# Nanobody substitutions against a Bacillaceae lipoyl-binding domain

The nanobody covers a patch of β-strands and connecting loops on a lipoyl-binding domain-containing protein from Bacillaceae. This surface combines a tryptophan and several other hydrophobic side chains with glycines and charged residues. All the structures and binding outcomes described here come from prediction, and none has been measured.

Target sequence: MMEYEVFPKRWGNGQIITSPVKGSVVCIRVETGGKVLEQELIVMIREERGNVKQILTGTNGIVDKVSVKVGDKVVRGDVLLFIKEVL

Starting nanobody: QVQLQESGGGLVQAGDSLRLSCTTSGSPLSHLNMGWFRQAPGEEREFGASIFPGGSTDYADSVKGRFTISRDNAKNTVYLQMNSLKAEDTAVYYCAALGRRGGGSNGLRMYWGQGTQVTVSS

Structure prediction before any mutation:
Amino acid sequence: MMEYEVFPKRWGNGQIITSPVKGSVVCIRVETGGKVLEQELIVMIREERGNVKQILTGTNGIVDKVSVKVGDKVVRGDVLLFIKEVL
Amino acid sequence: QVQLQESGGGLVQAGDSLRLSCTTSGSPLSHLNMGWFRQAPGEEREFGASIFPGGSTDYADSVKGRFTISRDNAKNTVYLQMNSLKAEDTAVYYCAALGRRGGGSNGLRMYWGQGTQVTVSS
């Protein structure tokens, strides 16, 4: 099972995690208001070939918004999460 | 679907000003969260400025006080006014938007323009 560590892109005073791959969302391990830690699994995405990619965060933070749900089809660049930095 | 096109880049001297434009289509500009990013050679693309649908703005510390993001909703155009330019401002500048994904989805996608080169000589 291949892992992808993604680093948030800053947008204003918040941070955005986007999908590094095309596929279907099969698992979401985070929720709005929840804390995430560096290298924590946040989302699993099944590619068309059937491979499941584990998407890990590259930073600590608080989830501001989850922008996908299980079953969603995504491509590279689709927003998965909005994250606030941990204070 | 959101489409973005930057213009206004060029070669200038340190201390000069330059105004970038980004035209948008596919969604009303007043509904989009818009931003400007930049990428210097060998660097990662970095946030510069953003403007929310309601008009509030944010800036990276490296450009705050020198750069101003603004928009004209009637022309579907976002601007980046860059003043007091420095050699370290040399980069490709990208317009970006957070907009809805296509195909009936309610999710969001980050859309990018092709970029416009800004070169500041000292």

Numbering runs sequentially along each chain, without an antibody scheme. At the start, binder residues Asn33, Phe37, Phe47, Ser50, Ala96, Leu98 and Met110 surround target Trp11. In the binder's CDR3, Leu108 and Met110 form main-chain hydrogen bonds with target Val79 and Gly77, respectively, while Arg101 and Arg109 reach an acidic patch made by target Asp72 and Asp78.

Each candidate is built from the current lead and compared with it, beginning with the starting nanobody.

## The acidic patch and the base of CDR3

The first candidate is R109N, which replaces a binder arginine that forms a salt bridge with target Asp78. It underperforms in silico. Asn109 still touches Asp78, while binder Arg101 loses its bridge to target Asp72 and picks up target Val75. Weaker pairing with the acidic patch, with little gained in return, may be the cost.

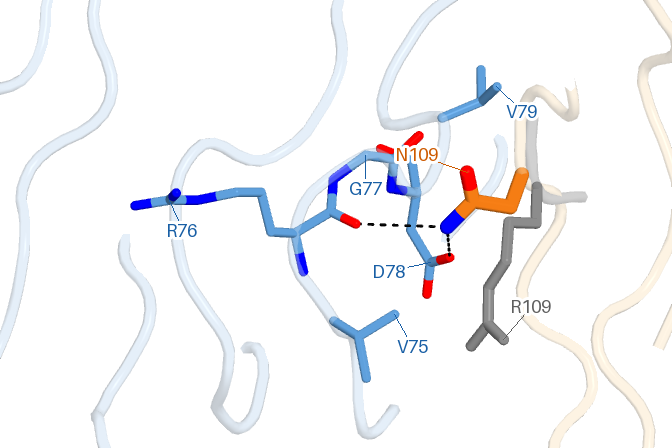
R109N near target Gly77, Asp78 and Val79, with the old side chain in gray, the new one in orange and target residues in blue. The close-ups each come from a single predicted structure, whose polar contacts are dashed; the description keeps to bonds found in a majority of the models.

A96W changes a binder alanine that lies against target Trp11. The substitution is predicted to be strongly deleterious, and the complex can no longer be modelled reliably. A second indole probably takes up space that the target's own tryptophan needs.

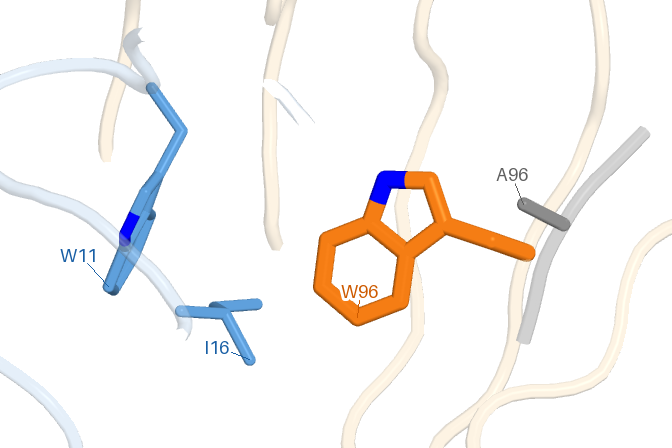
A96W with target Trp11 and Ile16.

F52I/R109N combines a change at binder Phe52, which only grazes target Trp11, with another removal of the Arg109 bridge to target Asp78. The pair is predicted to be deleterious. Ile52 finds no consistent partner, Asn109 touches target Gly77 and hydrogen-bonds to Asp78, and binder Arg101 again lets go of target Asp72. Since R109N underperforms by itself, there is no need to blame Ile52.

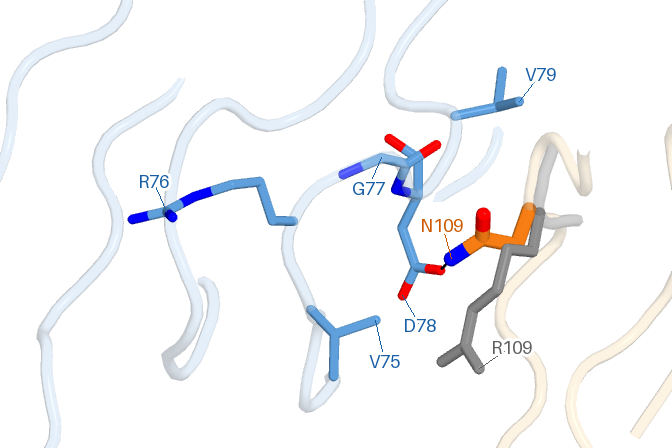
The R109N part of the pair, beside target Gly77 and Asp78.

Binder Ala97 has only marginal contact with target Trp11, and A97L enlarges it. This candidate underperforms badly in silico, yielding no dependable binding geometry. The added bulk may disturb the nanobody's own packing at the base of CDR3.

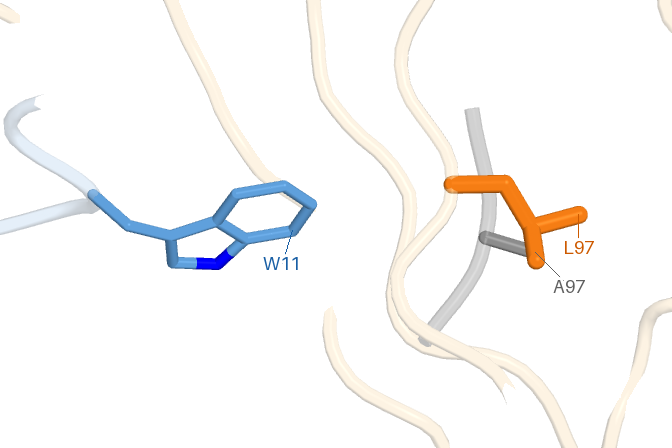
A97L and target Trp11.

A97I puts a β-branched side chain on the same alanine at the fringe of target Trp11. It too is predicted to be strongly deleterious, leaving the binder's placement uncertain. Two differently shaped side chains with the same result suggest a size limit. The starting design remains the current lead.

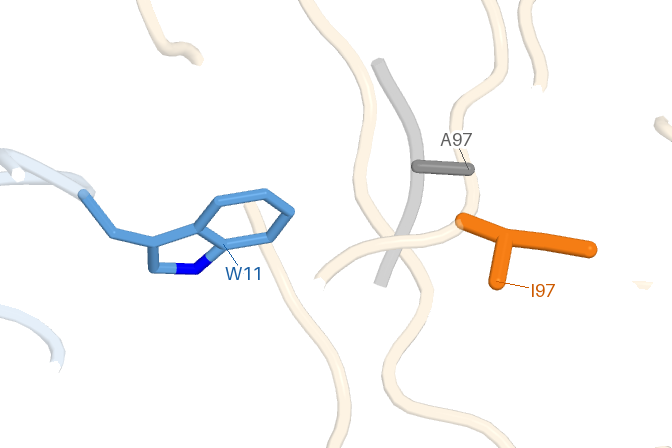
A97I and target Trp11.

## The Val79 backbone and the CDR2 side

In G107I/L108I, binder Gly107 starts out just brushing target Ser67, while Leu108 touches target Val79 and Phe82 and bonds to the Val79 backbone. The candidate outperforms the start in silico and becomes the current lead. Ile107 now rests against target Asp72 and Asp78, and Ile108 keeps the Val79 interactions but leaves Phe82. Binder Arg101 gives up its Asp72 bridge and its packing against Asp78. Replacing glycine plausibly adds buried surface and stiffens the loop, although the two substitutions cannot be credited separately.

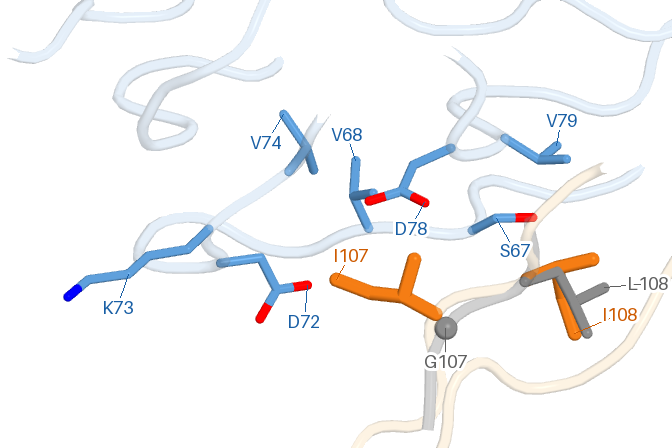
G107I/L108I with target Ser67, Asp72, Asp78 and Val79.

F52L/I108P alters binder Phe52, now without a stable target contact, and Ile108, the partner of target Val79. The prediction is deleterious. Leu52 stays unengaged, Pro108 retains the backbone bond and adds target Phe82, and binder Ile107 reaches target Val68. These contacts do not explain the decline, though proline might strain the loop.

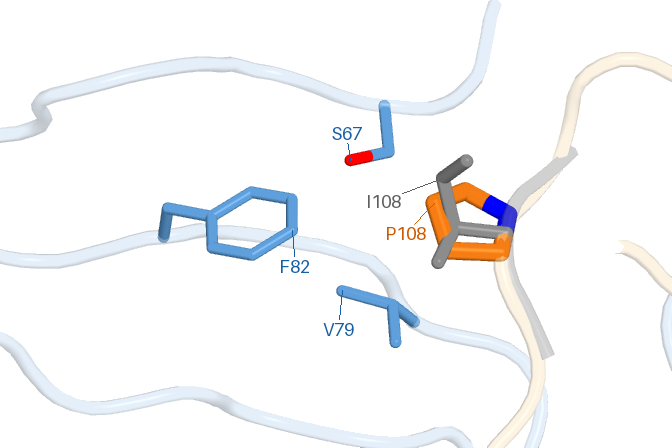
I108P beside target Ser67, Val79 and Phe82.

D58N/I108L restores leucine opposite target Val79 and neutralizes binder Asp58. In the current lead, that aspartate forms a salt bridge with target Arg10, touches Gly12 and hydrogen-bonds to the Asn13 backbone. This combination underperforms in silico. Asn58 keeps only Gly12, while Leu108 regains target Phe82. The binder also loses the Tyr59 backbone bond to Arg10, the Arg109 bridge to Asp78 and the Met110 backbone bond to Gly77. Removing the charge could loosen the CDR2 side, but either substitution may contribute.

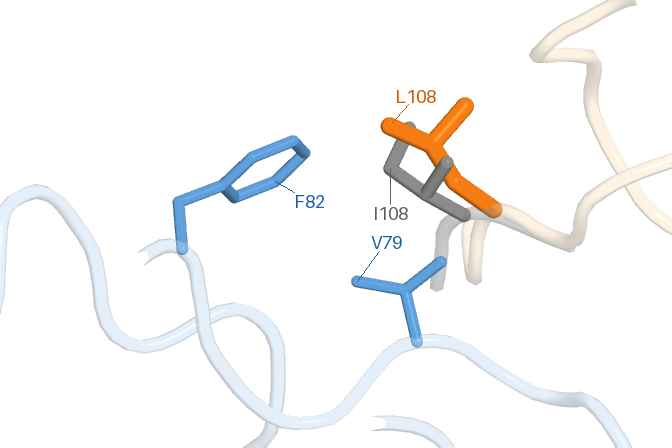
I108L with target Val79 and Phe82.

S50I replaces a small binder residue lying against target Trp11. It is predicted to be strongly deleterious. Ile50 still touches the indole and some packing appears elsewhere, but binder Asn33 loses its hydrogen bond to Trp11. Binder Asp58 also leaves target Gly12, and the Arg109 bridge to target Asp78 breaks. The larger side chain probably changes how the tryptophan sits in its pocket.

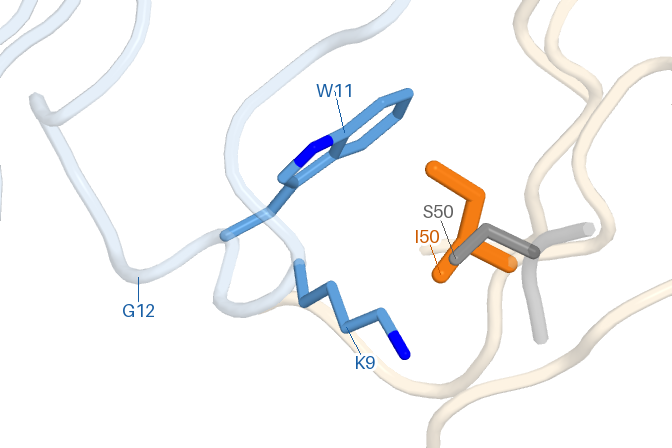
S50I beside target Lys9, Trp11 and Gly12.

## The Asp78 loop and the pocket wall

R109H exchanges the binder arginine paired with target Asp78 for histidine. The change is predicted to be beneficial and joins G107I/L108I in the current lead. His109 lies against target Gly77 and hydrogen-bonds to Asp78. Binder Arg101 regains its packing against Asp78, and Met110 reaches target Thr18.

A salt bridge from position 109 is therefore dispensable in the models. The flat imidazole may fit this loop better than a flexible arginine or a smaller amide. However, asparagine makes similar contacts in one underperforming candidate on the earlier background, so contacts alone do not explain the difference.

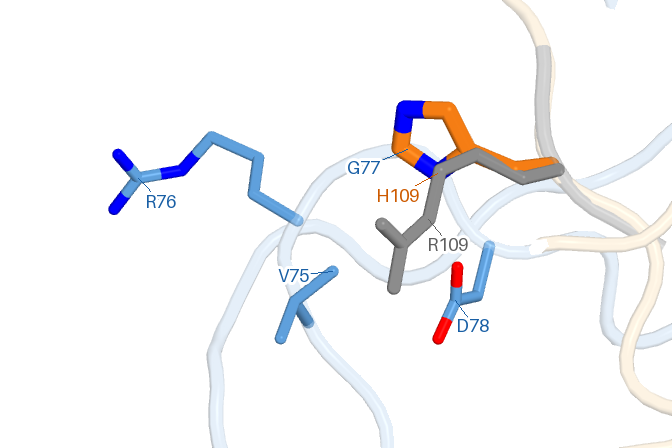
R109H with target Val75, Arg76, Gly77 and Asp78.

I107Y/I108T replaces both binder isoleucines, the first against target Asp72 and Asp78 and the second against Val79. In silico, it underperforms the current lead. Tyr107 keeps Asp72 but trades Asp78 for target Lys73, including a hydrogen bond to its backbone. Thr108 preserves the Val79 interactions, and binder His109 gains a bond to the Asp78 backbone. The extra hydrogen bonds may not repay the cost of burying more polar groups, though neither substitution is tested alone.

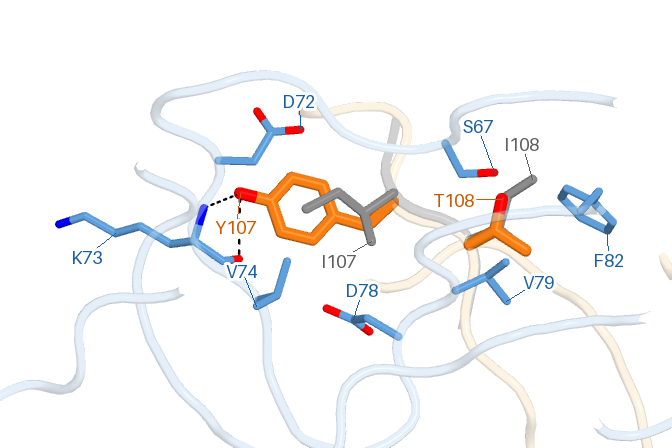
I107Y/I108T near target Asp72, Lys73, Asp78 and Val79.

With S50F, the binder serine next to target Trp11 becomes aromatic. The predicted effect is strongly deleterious, and no trustworthy complex emerges. Together with S50I, this suggests that the pocket wall has little spare room, however well a hydrophobic group might otherwise suit an indole.

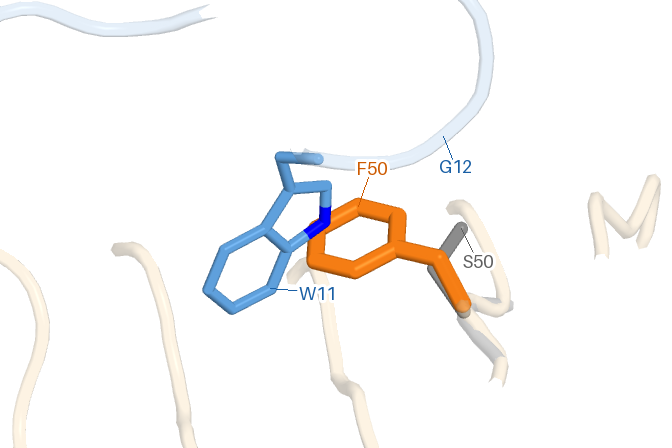
S50F laid onto the earlier design's pose, with target Trp11 and Gly12.

R101W removes a binder arginine that lies against target Asp78, forms a salt bridge with it and hydrogen-bonds to the backbone of target Lys73. The candidate underperforms in silico. Trp101 touches target Val75 and Asp78 and hydrogen-bonds to the latter, but the charge pair and the Lys73 bond are gone. Arginine's reach and positive charge seem better matched to this acidic edge.

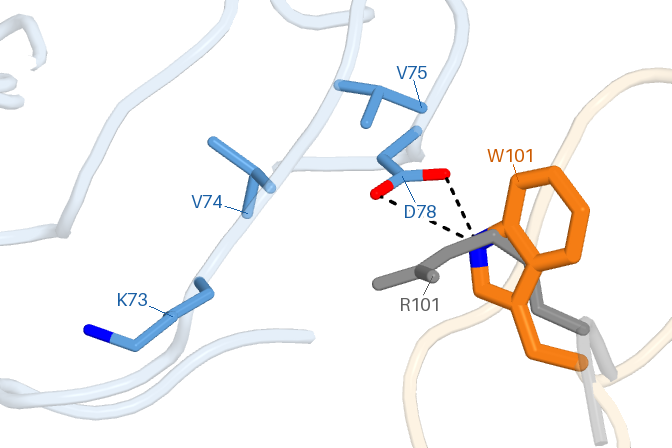
R101W with target Lys73, Val75 and Asp78.

## Around Trp11

D58W/L98W introduces tryptophans at binder Asp58, which now touches only target Gly12, and Leu98, which touches target Trp11. It underperforms by a wide margin in silico. The nanobody docks differently, with Trp58 against target Met2 and Trp98 against target Phe7. The original arrangement probably cannot accommodate one or both rings.

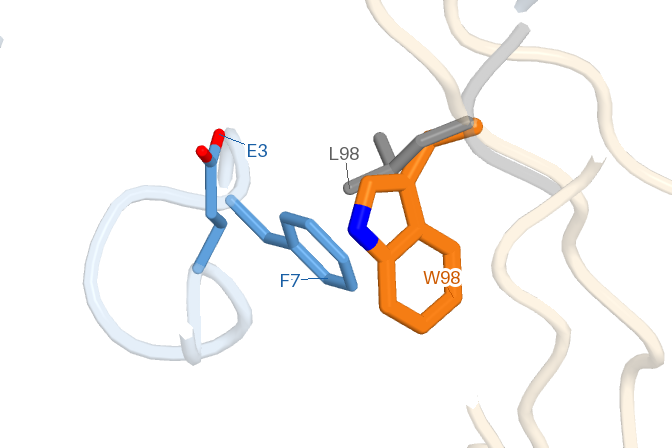
L98W near target Glu3 and Phe7, with the old binder laid onto the new pose.

G35S adds a side chain at binder Gly35, which scarcely reaches target Trp11. It is predicted to be neutral and is not carried forward. Ser35 touches Trp11 and hydrogen-bonds to it, and binder Ser50 gains a bond to the backbone of target Gly12. These gains may just offset the cost of stripping water from the new hydroxyl.

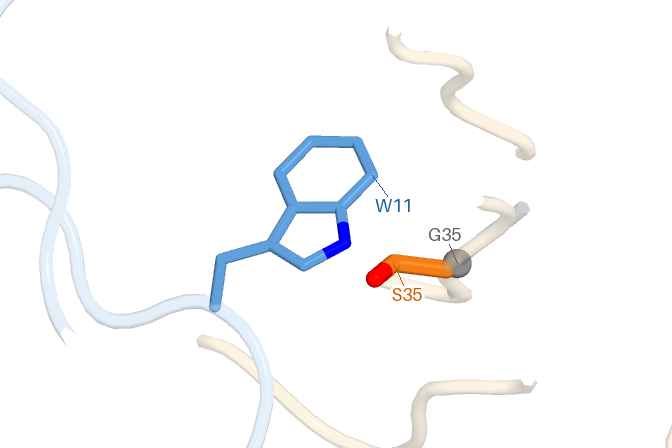
G35S beside target Trp11.

M110L changes a binder methionine that contacts target Lys9, Trp11, Ile16 and Thr18 and pairs with the Gly77 backbone. This substitution is predicted to be beneficial and is added to the current lead. Leu110 keeps all those interactions except the one with Ile16, so no new contact accounts for the gain. Leucine is less flexible than methionine and may fill the site at a lower entropic cost.

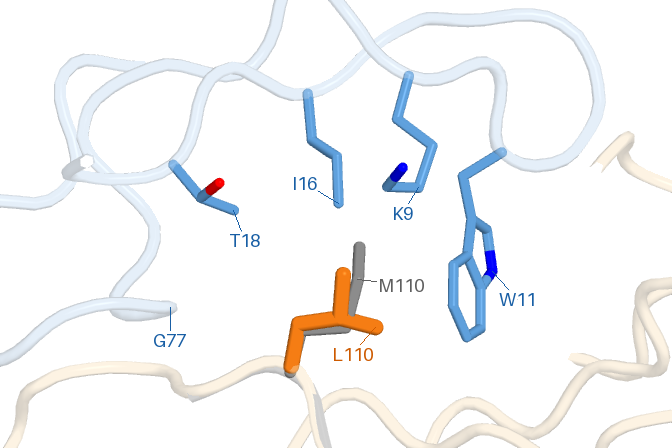
M110L among target Lys9, Trp11, Ile16, Thr18 and Gly77.

L110N swaps that binder leucine, set against target Lys9, Trp11 and Thr18 and bonded to Gly77, for a polar residue of similar size. The result is predicted to be strongly deleterious, with no reliable docking arrangement. Because methionine and leucine both support the modelled complex, the likely requirement here is a nonpolar side chain.

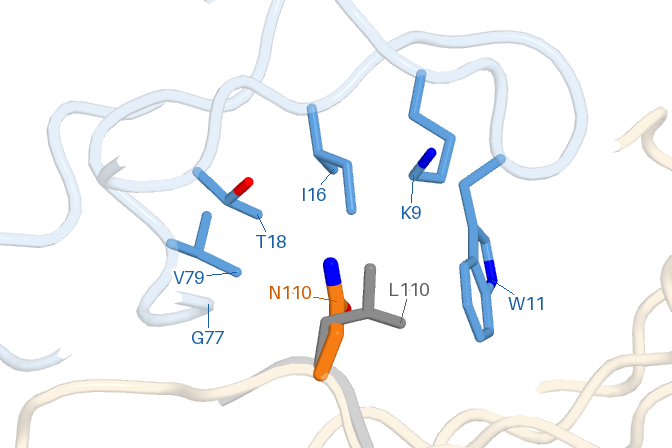
L110N laid onto the earlier design's pose, near target Lys9, Trp11, Ile16 and Thr18.

## The whole interface

The best design overall carries G107I/L108I/R109H/M110L. It far outperforms the starting nanobody in silico, and its interface is predicted with confidence.

Final sequence: QVQLQESGGGLVQAGDSLRLSCTTSGSPLSHLNMGWFRQAPGEEREFGASIFPGGSTDYADSVKGRFTISRDNAKNTVYLQMNSLKAEDTAVYYCAALGRRGGGSNIIHLYWGQGTQVTVSS

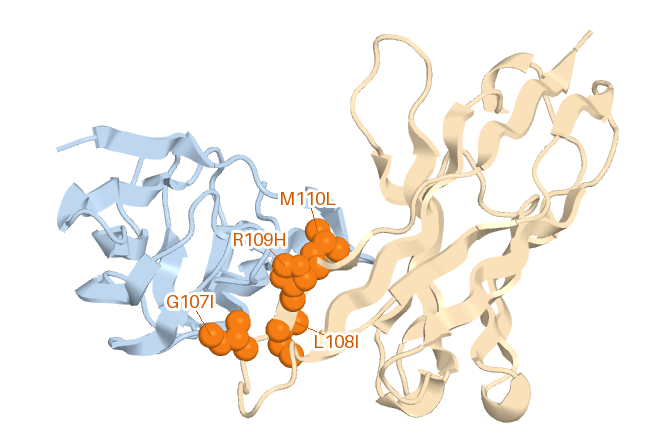
The final complex, with the target in pale blue, the binder in pale orange and the side chains that differ from the start as orange spheres.

The predictions favor a binder with a close-fitting pocket for target Trp11. Binder Phe37, Phe47, Leu98 and Leu110 supply the hydrophobic lining, Asn33 supplies a hydrogen bond, and positions 50, 96 and 97 stay small. At the rim, binder Asp58 meets target Gly12, the Tyr59 backbone bonds to target Arg10, and Trp112 lies against target Lys9.

Along CDR3, the models favor main-chain pairing from binder positions 108 and 110 to target Val79 and Gly77. The preferred side chains are isoleucines at 107 and 108, supported as a pair, and leucine at 110, with histidine at 109 and arginine at 101 engaging target Asp78. They argue against bulk around the tryptophan pocket, asparagine at 109 or 110, and trading Arg101 for tryptophan. Extra contacts alone are a poor reason to keep a substitution, since several candidates gain them with no improvement in predicted binding.